Designing a minibinder for the phosphohistidine phosphatase SixA

A site built to handle phosphate poses a chemical problem: a protein partner must satisfy its charged and polar groups, which are costly to strip of water, while also fitting the surface around them. The target here was SixA from Tsukamurella, and the binder had 93 residues. All structures and binding effects came from computation rather than measurement.

Target sequence: MTVLALMRHGESGMSIPDEARPISANGRDQARRSAAWLAEQGLAPGHALVSAARRTVETFHAMDLPCPMTATEQLYECTGRRVLEEINGVPGDVDVLLVVAHFPGLPEAAAELDPGAELPGFAPGTVVLLDLDDGPAAPGSGRMLSWFTP

Starting binder: MEKYKIFVDPDFIKIDSEKDEKIVLEIARILQEAVDEFLKKGEKEYDDLFKKGKILDILGKKYKIKNPENQLRKINPKIGFFRAEFILEKIEN

Here is the predicted structure of the unmutated complex.
């Protein structure tokens, strides 16, 4: 059984190019609050998939989690289907998987996993929890458990 | 008469003009803040901010939104929108 935590990066500053945009001070606080909320849910990620953009990497670092992370360009500016593909590339022994990435890929992935769910707006720092079967992340394979917007 | 083409989705800012970087980044910031607020609150304030003809005062210059091309709901109705293109036209030199 895998719990999936889909998290949008925290509030970010403005710079060019887009991938170099930094997280703001408020964005760091959002990341810390979302990490605290995950701990309150009894969840400790065993691995994190993180978009290679500066803001997503900085968000993960601000969460101060002990798990290893994998940064990938494949989660930058991607579809929800790409998000599912990246999730399926993770070894099956991870009980809690964190994905730190972007709108709209994350809400698209959540909607594909649980088409009946009432999703939040995925404002910066939002994290959505889904319960997956032991099988691959596929359309209809998940059920939304809860969410938090900091 | 200056025009800026700015693509705004909730997470990515793409700018199709290389001039006046400071002005363009400020426009992008204002648009991004409005989108993020809409996502958090889910209110109609987004529609009001991006209406055709709305005038924005940016670093002492005024701009009009020429084409509020908001096609986002058609791509994924659950998330509200996906990407919008804004053409901002300076109305004072």
């Amino acid at each position: 059984m895998t719990v999936l935590a889909l998290m949008r990066h925290g509030e970010s500053g403005m710079s060019i190019p887009d991938e170099a945009r930094p997280i703001s001070a408020n964005g760091r606080d959002q990341a810390r609050r979302s990490a605290a909320w995950l701990a309150e849910q009894g969840l400790a990620p065993g691995h994190a998939l993180v978009s290679a953009a500066r803001r997503t990497v900085e968000t993960f670092h601000a969460m101060d989690l002990p798990c290893p992370m994998t940064a990938t360009e494949q989660l930058y500016e991607c579809t929800g289907r790409r998000v599912l593909e990246e999730i399926n590339g993770v070894p099956g022994d991870v009980d809690v998987l964190l994905v730190v990435a972007h709108f709209p890929g994350l809400p698209e992935a959540a909607a594909e996993l649980d088409p009946g769910a009432e999703l939040p707006g995925f404002a910066p720092g939002t994290v959505v929890l889904l319960d997956l079967d032991d099988g691959p992340a596929a359309p209809g394979s998940g059920r939304m458990l809860s969410w938090f917007t900091p | 008469m200056e025009k800026y083409k700015i693509f705004v989705d909730p997470d990515f800012i793409k700018i199709d003009s290389e001039k006046d970087e400071k002005i363009v980044l400020e426009i992008a910031r204002i648009l991004q803040e409005a989108v993020d607020e809409f996502l958090k609150k889910g209110e109609k304030e987004y529609d009001d901010l991006f209406k055709k003809g709305k005038i924005l005062d940016i670093l002492g210059k005024k701009y009009k939104i020429k084409n509020p091309e908001n096609q986002l709901r058609k791509i994924n109705p659950k998330i509200g929108f996906f990407r919008a293109e804004f053409i901002l036209e300076k109305i004072e030199n």

Every substitution was made in the binder. Each design was built on, and compared with, the best one so far, called the template.

1. When R29F+Q32I was put into the binder, predicted affinity fell sharply. Arg29 and Gln32, on the binder's first helix, had both rested against target Met14. Nonpolar side chains might seem suited to a methionine, but no reliable binding arrangement emerged, and the two effects could not be separated.

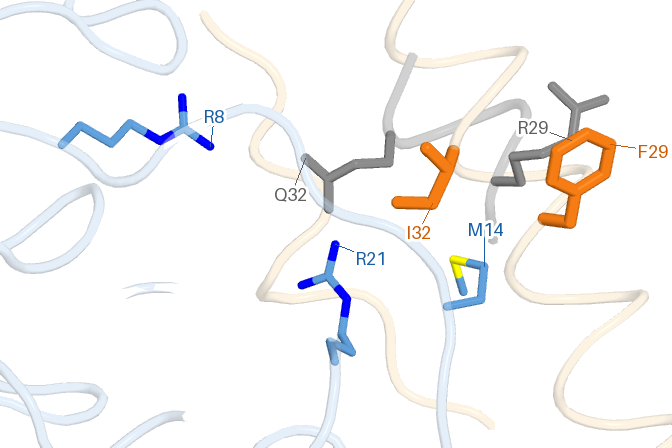
R29F+Q32I near target Arg8, Met14 and Arg21, with old side chains in gray, new ones in orange and target residues in blue. Here and below, any dashes link polar atoms that lie close in one sampled model; some don't hold up in repeat predictions, and the text doesn't count them.

2. Introducing F12Y+R29Q+D36N raised predicted binding. In a binder loop, Tyr12 kept the phenylalanine's contacts with target Tyr76, Glu77 and His102, and added a hydrogen bond to the Glu77 backbone. Gln29 only grazed target Met14, while Asn36 replaced a salt bridge to target Arg8 with a hydrogen bond. The three substitutions shared the credit and entered the template together.

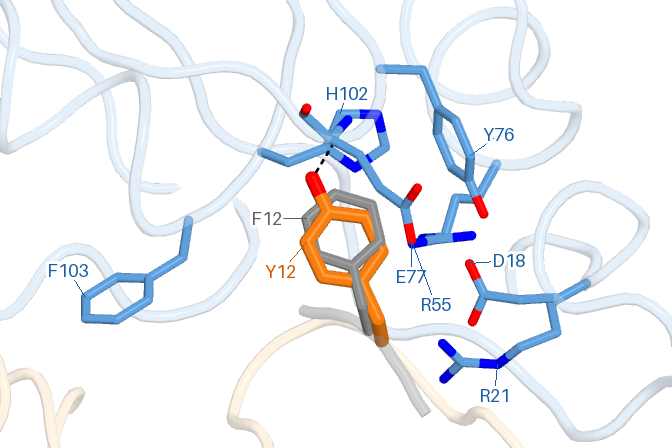
F12Y among target Tyr76, Glu77 and His102.

3. Once E26R+F81H was adopted, the binder was predicted to bind far more loosely, with no dependable placement on the target. Its helical Glu26 had made no lasting contact, whereas its strand residue Phe81 had lain against target Phe103 and Pro104. A polar histidine may have suited that nonpolar patch poorly, though the charge reversal could also have mattered.

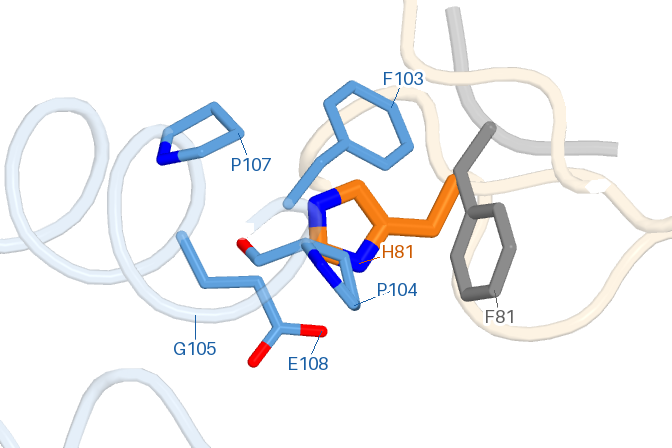
F81H, overlaid on the template's pose, near target Phe103 and Pro104.

4. The thing to know about K14I+K40R was that it weakened the predicted interaction. The binder's strand residue Lys14 had formed a salt bridge with target Glu77, which isoleucine could not replace. Arg40 settled against target Ala123, which the lysine had merely brushed. The lost charge pair was a plausible cause, but was not tested alone.

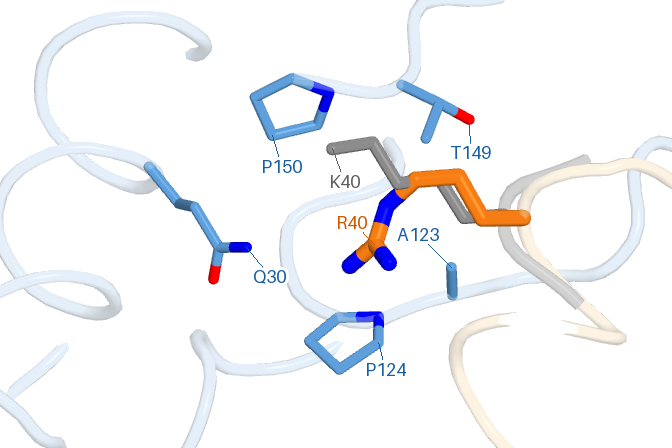
K40R near target Ala123, Thr149 and Pro150.

5. With D20N in the binder, predicted affinity fell. Neither aspartate nor asparagine at this loop position held a steady contact with the target, so the contacts offered no explanation.

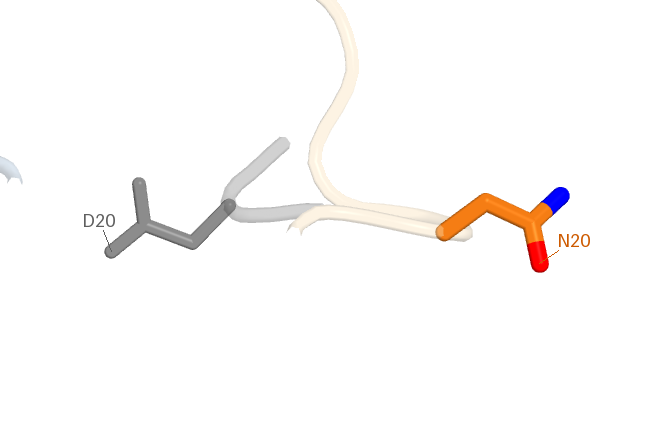
D20N, with the old binder overlaid on the new pose and no target residue near enough to draw.

6. Introducing G80P lowered predicted binding. Glycine and proline at this strand position both just skimmed target Phe103. Binder Ile15 gained contact with target Ile16, and binder Ile79 with target Phe103, so the reason for the decline was unclear.

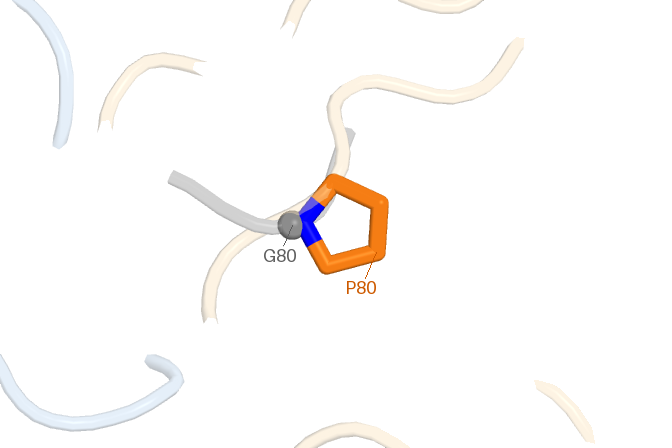
G80P, with no target residue near enough to draw.

7. Once N36D+G80P was adopted, the binder was predicted to bind more tightly. The pose shifted, and the restored Asp36 lacked the asparagine's contacts with target Arg8 and Pro124. Binder Val24 and Gln32 now met target Ile16 and Met14, respectively, while binder Leu39 left target Gly121 and Ala123. Since proline alone had been unfavorable, Asp36 evidently helped in its presence, perhaps by changing how the binder sat. Both substitutions joined the template.

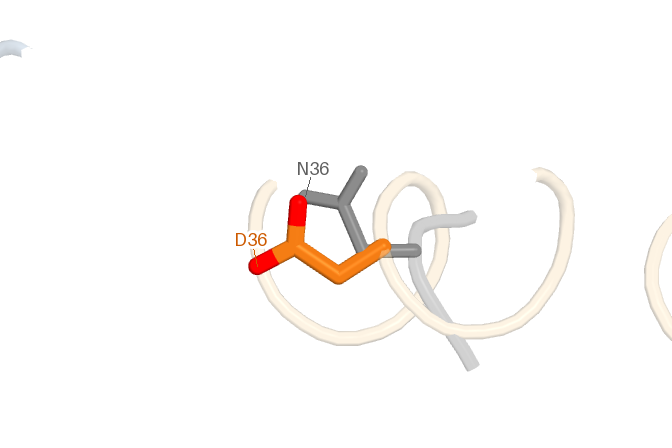
N36D, with the old binder overlaid on the new pose and no target residue near enough to draw.

8. Y12F weakened the predicted interaction. The ring still touched target Asp18, Tyr76, Glu77 and His102, but the hydrogen bond to the Glu77 backbone vanished, and binder Lys14 lost some packing. Only a hydroxyl had been removed, which suggested that this group helped anchor the loop.

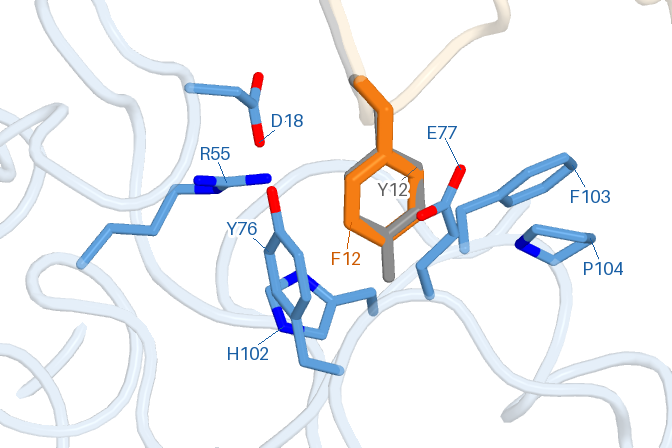
Y12F among target Asp18, Tyr76, Glu77 and His102.

9. When Y12F+I75P was put into the binder, predicted affinity fell steeply and no credible complex was found. Binder Ile75 had covered target Phe103, Pro104, Pro107 and Glu108. Y12F alone had cost less, so proline probably added damage: it offers less nonpolar reach and lacks the backbone NH that a strand uses for pairing.

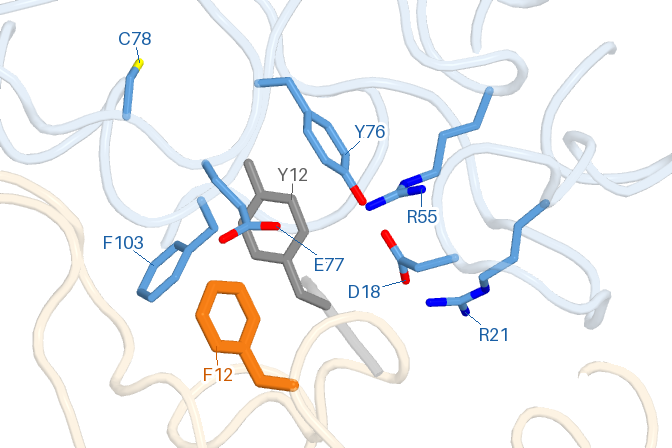
Y12F, overlaid on the template's pose, near target Tyr76 and Glu77.

10. Introducing Y12R+A28S+L31A greatly lowered predicted binding and left the pose uncertain. Arginine displaced the binder's well-packed Tyr12 and brought positive charge near target arginines. On the binder's helix, serine made the Ala28 contact with target Met14 more polar, while Leu31 had had no steady target partner. Any of the three could have contributed.

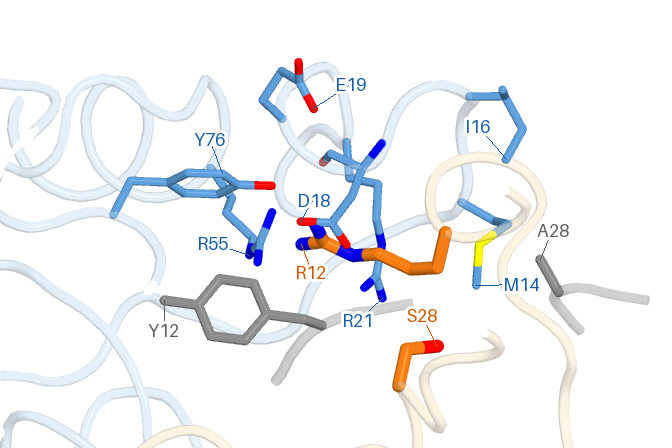
Y12R+A28S, overlaid on the template's pose, near target Met14, Asp18, Arg21 and Arg55.

11. Once I13K+Q32W+I79F was adopted, the binder was predicted to bind much more loosely, without a trustworthy pose. Binder Ile13 had made a backbone hydrogen bond to target Asp18, and binder Gln32 had hydrogen-bonded to target Arg21. Binder Ile79 had fitted against target Phe103 and Leu119. The two large rings may have crowded the interface, but no single cause could be assigned.

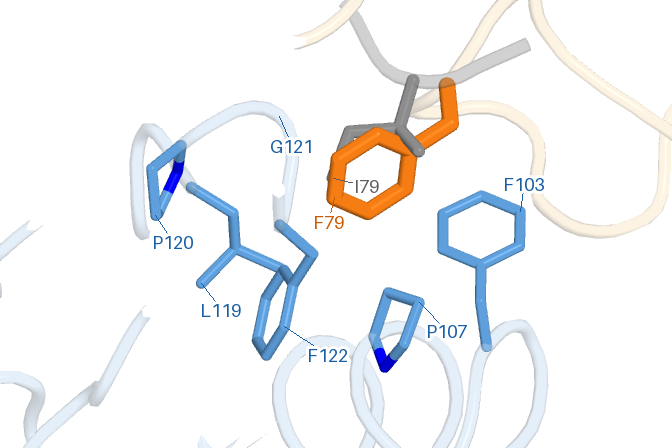
I79F near target Phe103, Pro107 and Leu119.

12. D11E weakened the predicted interaction severely. Much as a phosphate might, the binder's loop residue Asp11 had paired with target Arg8 and Arg55 and hydrogen-bonded to target His9, His102 and the Phe103 backbone. Glutamate kept these contacts but lost the hydrogen bond from its own backbone to Arg55, and packing elsewhere rearranged. The extra methylene probably pushed the loop out of position, so matching the charge was not enough.

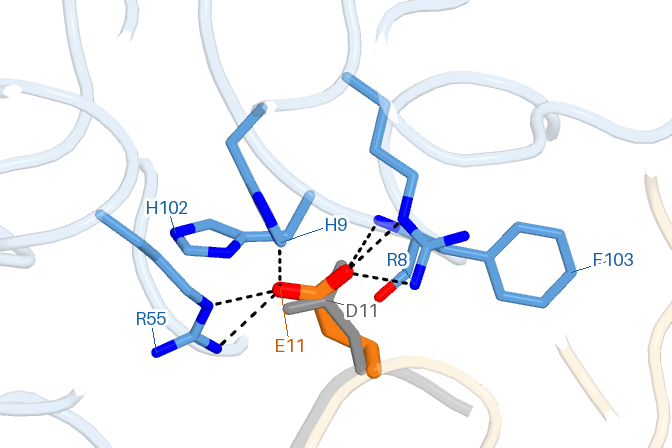
D11E among target Arg8, His9, Arg55, His102 and Phe103.

13. When D20N was put into the current template, predicted affinity rose. Where aspartate had made no lasting contact, binder Asn20 leaned on target Ile16 and hydrogen-bonded to its backbone. An amide can donate a hydrogen bond, which a carboxylate cannot. The same substitution had been unfavorable in design 5, so the pose adopted in design 7 may have brought this partner within reach. Asn20 was carried forward.

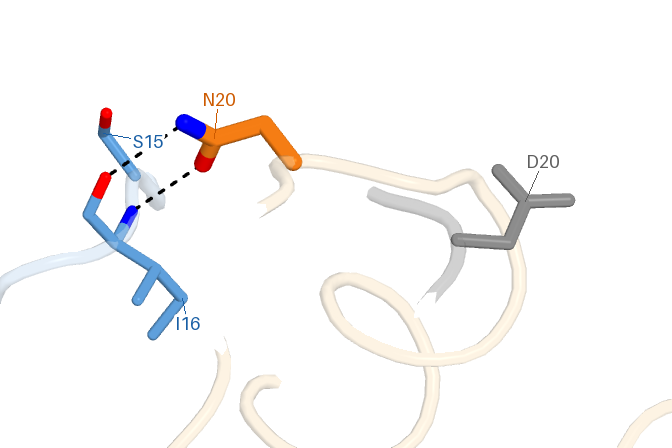
D20N near target Ser15 and Ile16, with the old binder overlaid on the new pose.

14. Introducing Q29E left predicted binding about the same. The binder's glutamate lay more fully against target Met14 than glutamine had, but formed no salt bridge that could make use of its charge. The template kept Gln29.

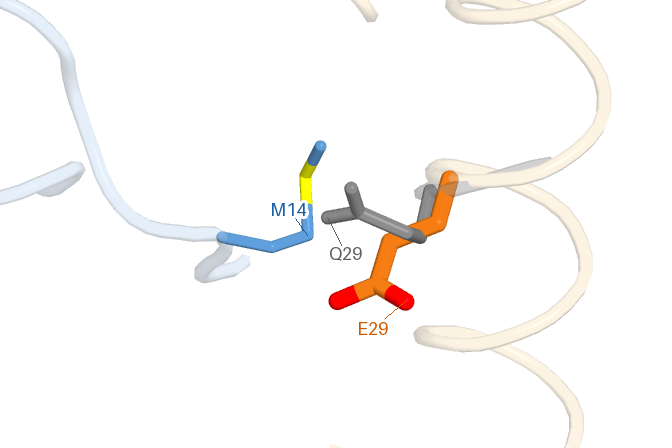
Q29E beside target Met14.

15. Once F81I was adopted, the binder was predicted to bind far more loosely. Isoleucine still reached target Phe103 and Pro104, but nearby binder Ile75 lost contact with both. The flat aromatic ring apparently supported this cluster in a way that a smaller, branched side chain could not.

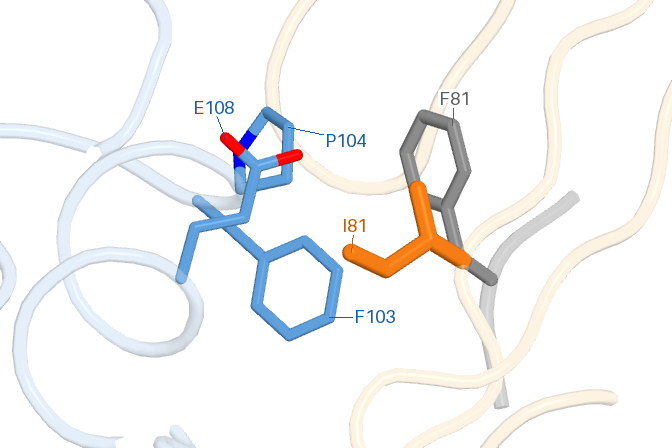
F81I near target Phe103, Pro104 and Glu108.

16. Q29E+I58V weakened the predicted interaction greatly, and no convincing pose remained. Q29E alone had been neutral, which pointed to I58V or to the combination. The binder's strand residue Ile58 had had no steady target contact, so shortening it may have disturbed the binder's own fold.

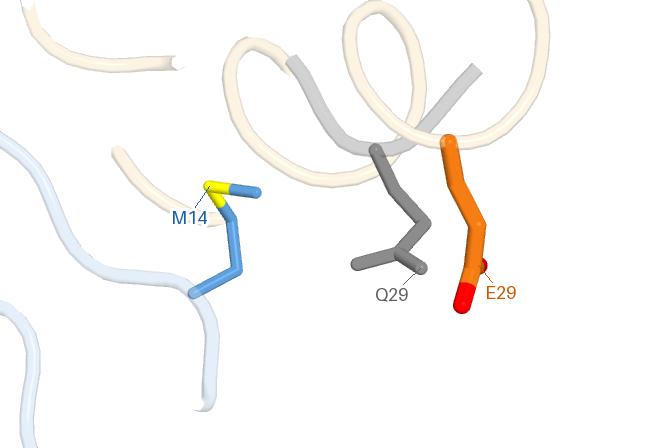
Q29E, overlaid on the template's pose, beside target Met14.

The best binder overall was design 13, which carried F12Y+D20N+R29Q+G80P, with position 36 back to aspartate. Its interface was modelled with confidence, and it was predicted to bind far better than the starting binder.

Final binder: MEKYKIFVDPDYIKIDSEKNEKIVLEIAQILQEAVDEFLKKGEKEYDDLFKKGKILDILGKKYKIKNPENQLRKINPKIPFFRAEFILEKIEN

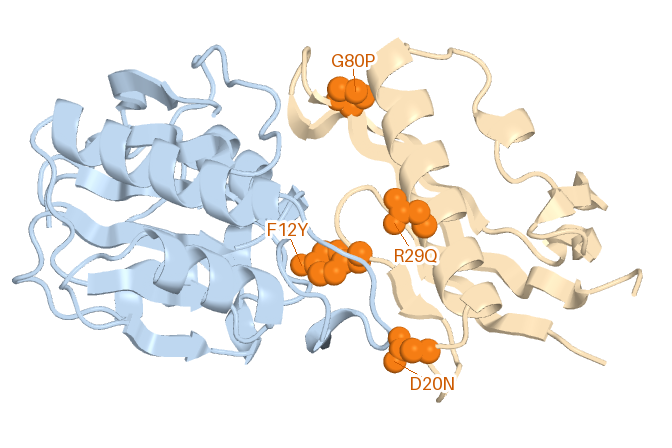
The final complex, with the target in pale blue, the binder in pale orange and the side chains that differ from the start as orange spheres.

The predictions favored a short carboxylate, binder Asp11, among target Arg8, His9, Arg55 and His102. Beside it they favored Tyr12, whose ring packed while its hydroxyl could reach the backbone of target Glu77. A positive side chain at binder position 14 paired with that same glutamate, although its value was never isolated. Around target Phe103 and Pro104, the preferred surface was nonpolar, with an aromatic Phe81 accompanied by Ile75 and Ile79. At the edge, binder Asn20 was favored for its contact with target Ile16, but only on the template containing Asp36 and Pro80.

The predictions argued against lengthening binder Asp11, removing the hydroxyl of Tyr12 or exchanging the ring of Phe81 for isoleucine. Less directly, they warned against proline at binder position 75, bulky nonpolar residues at position 32 and trimming Ile58.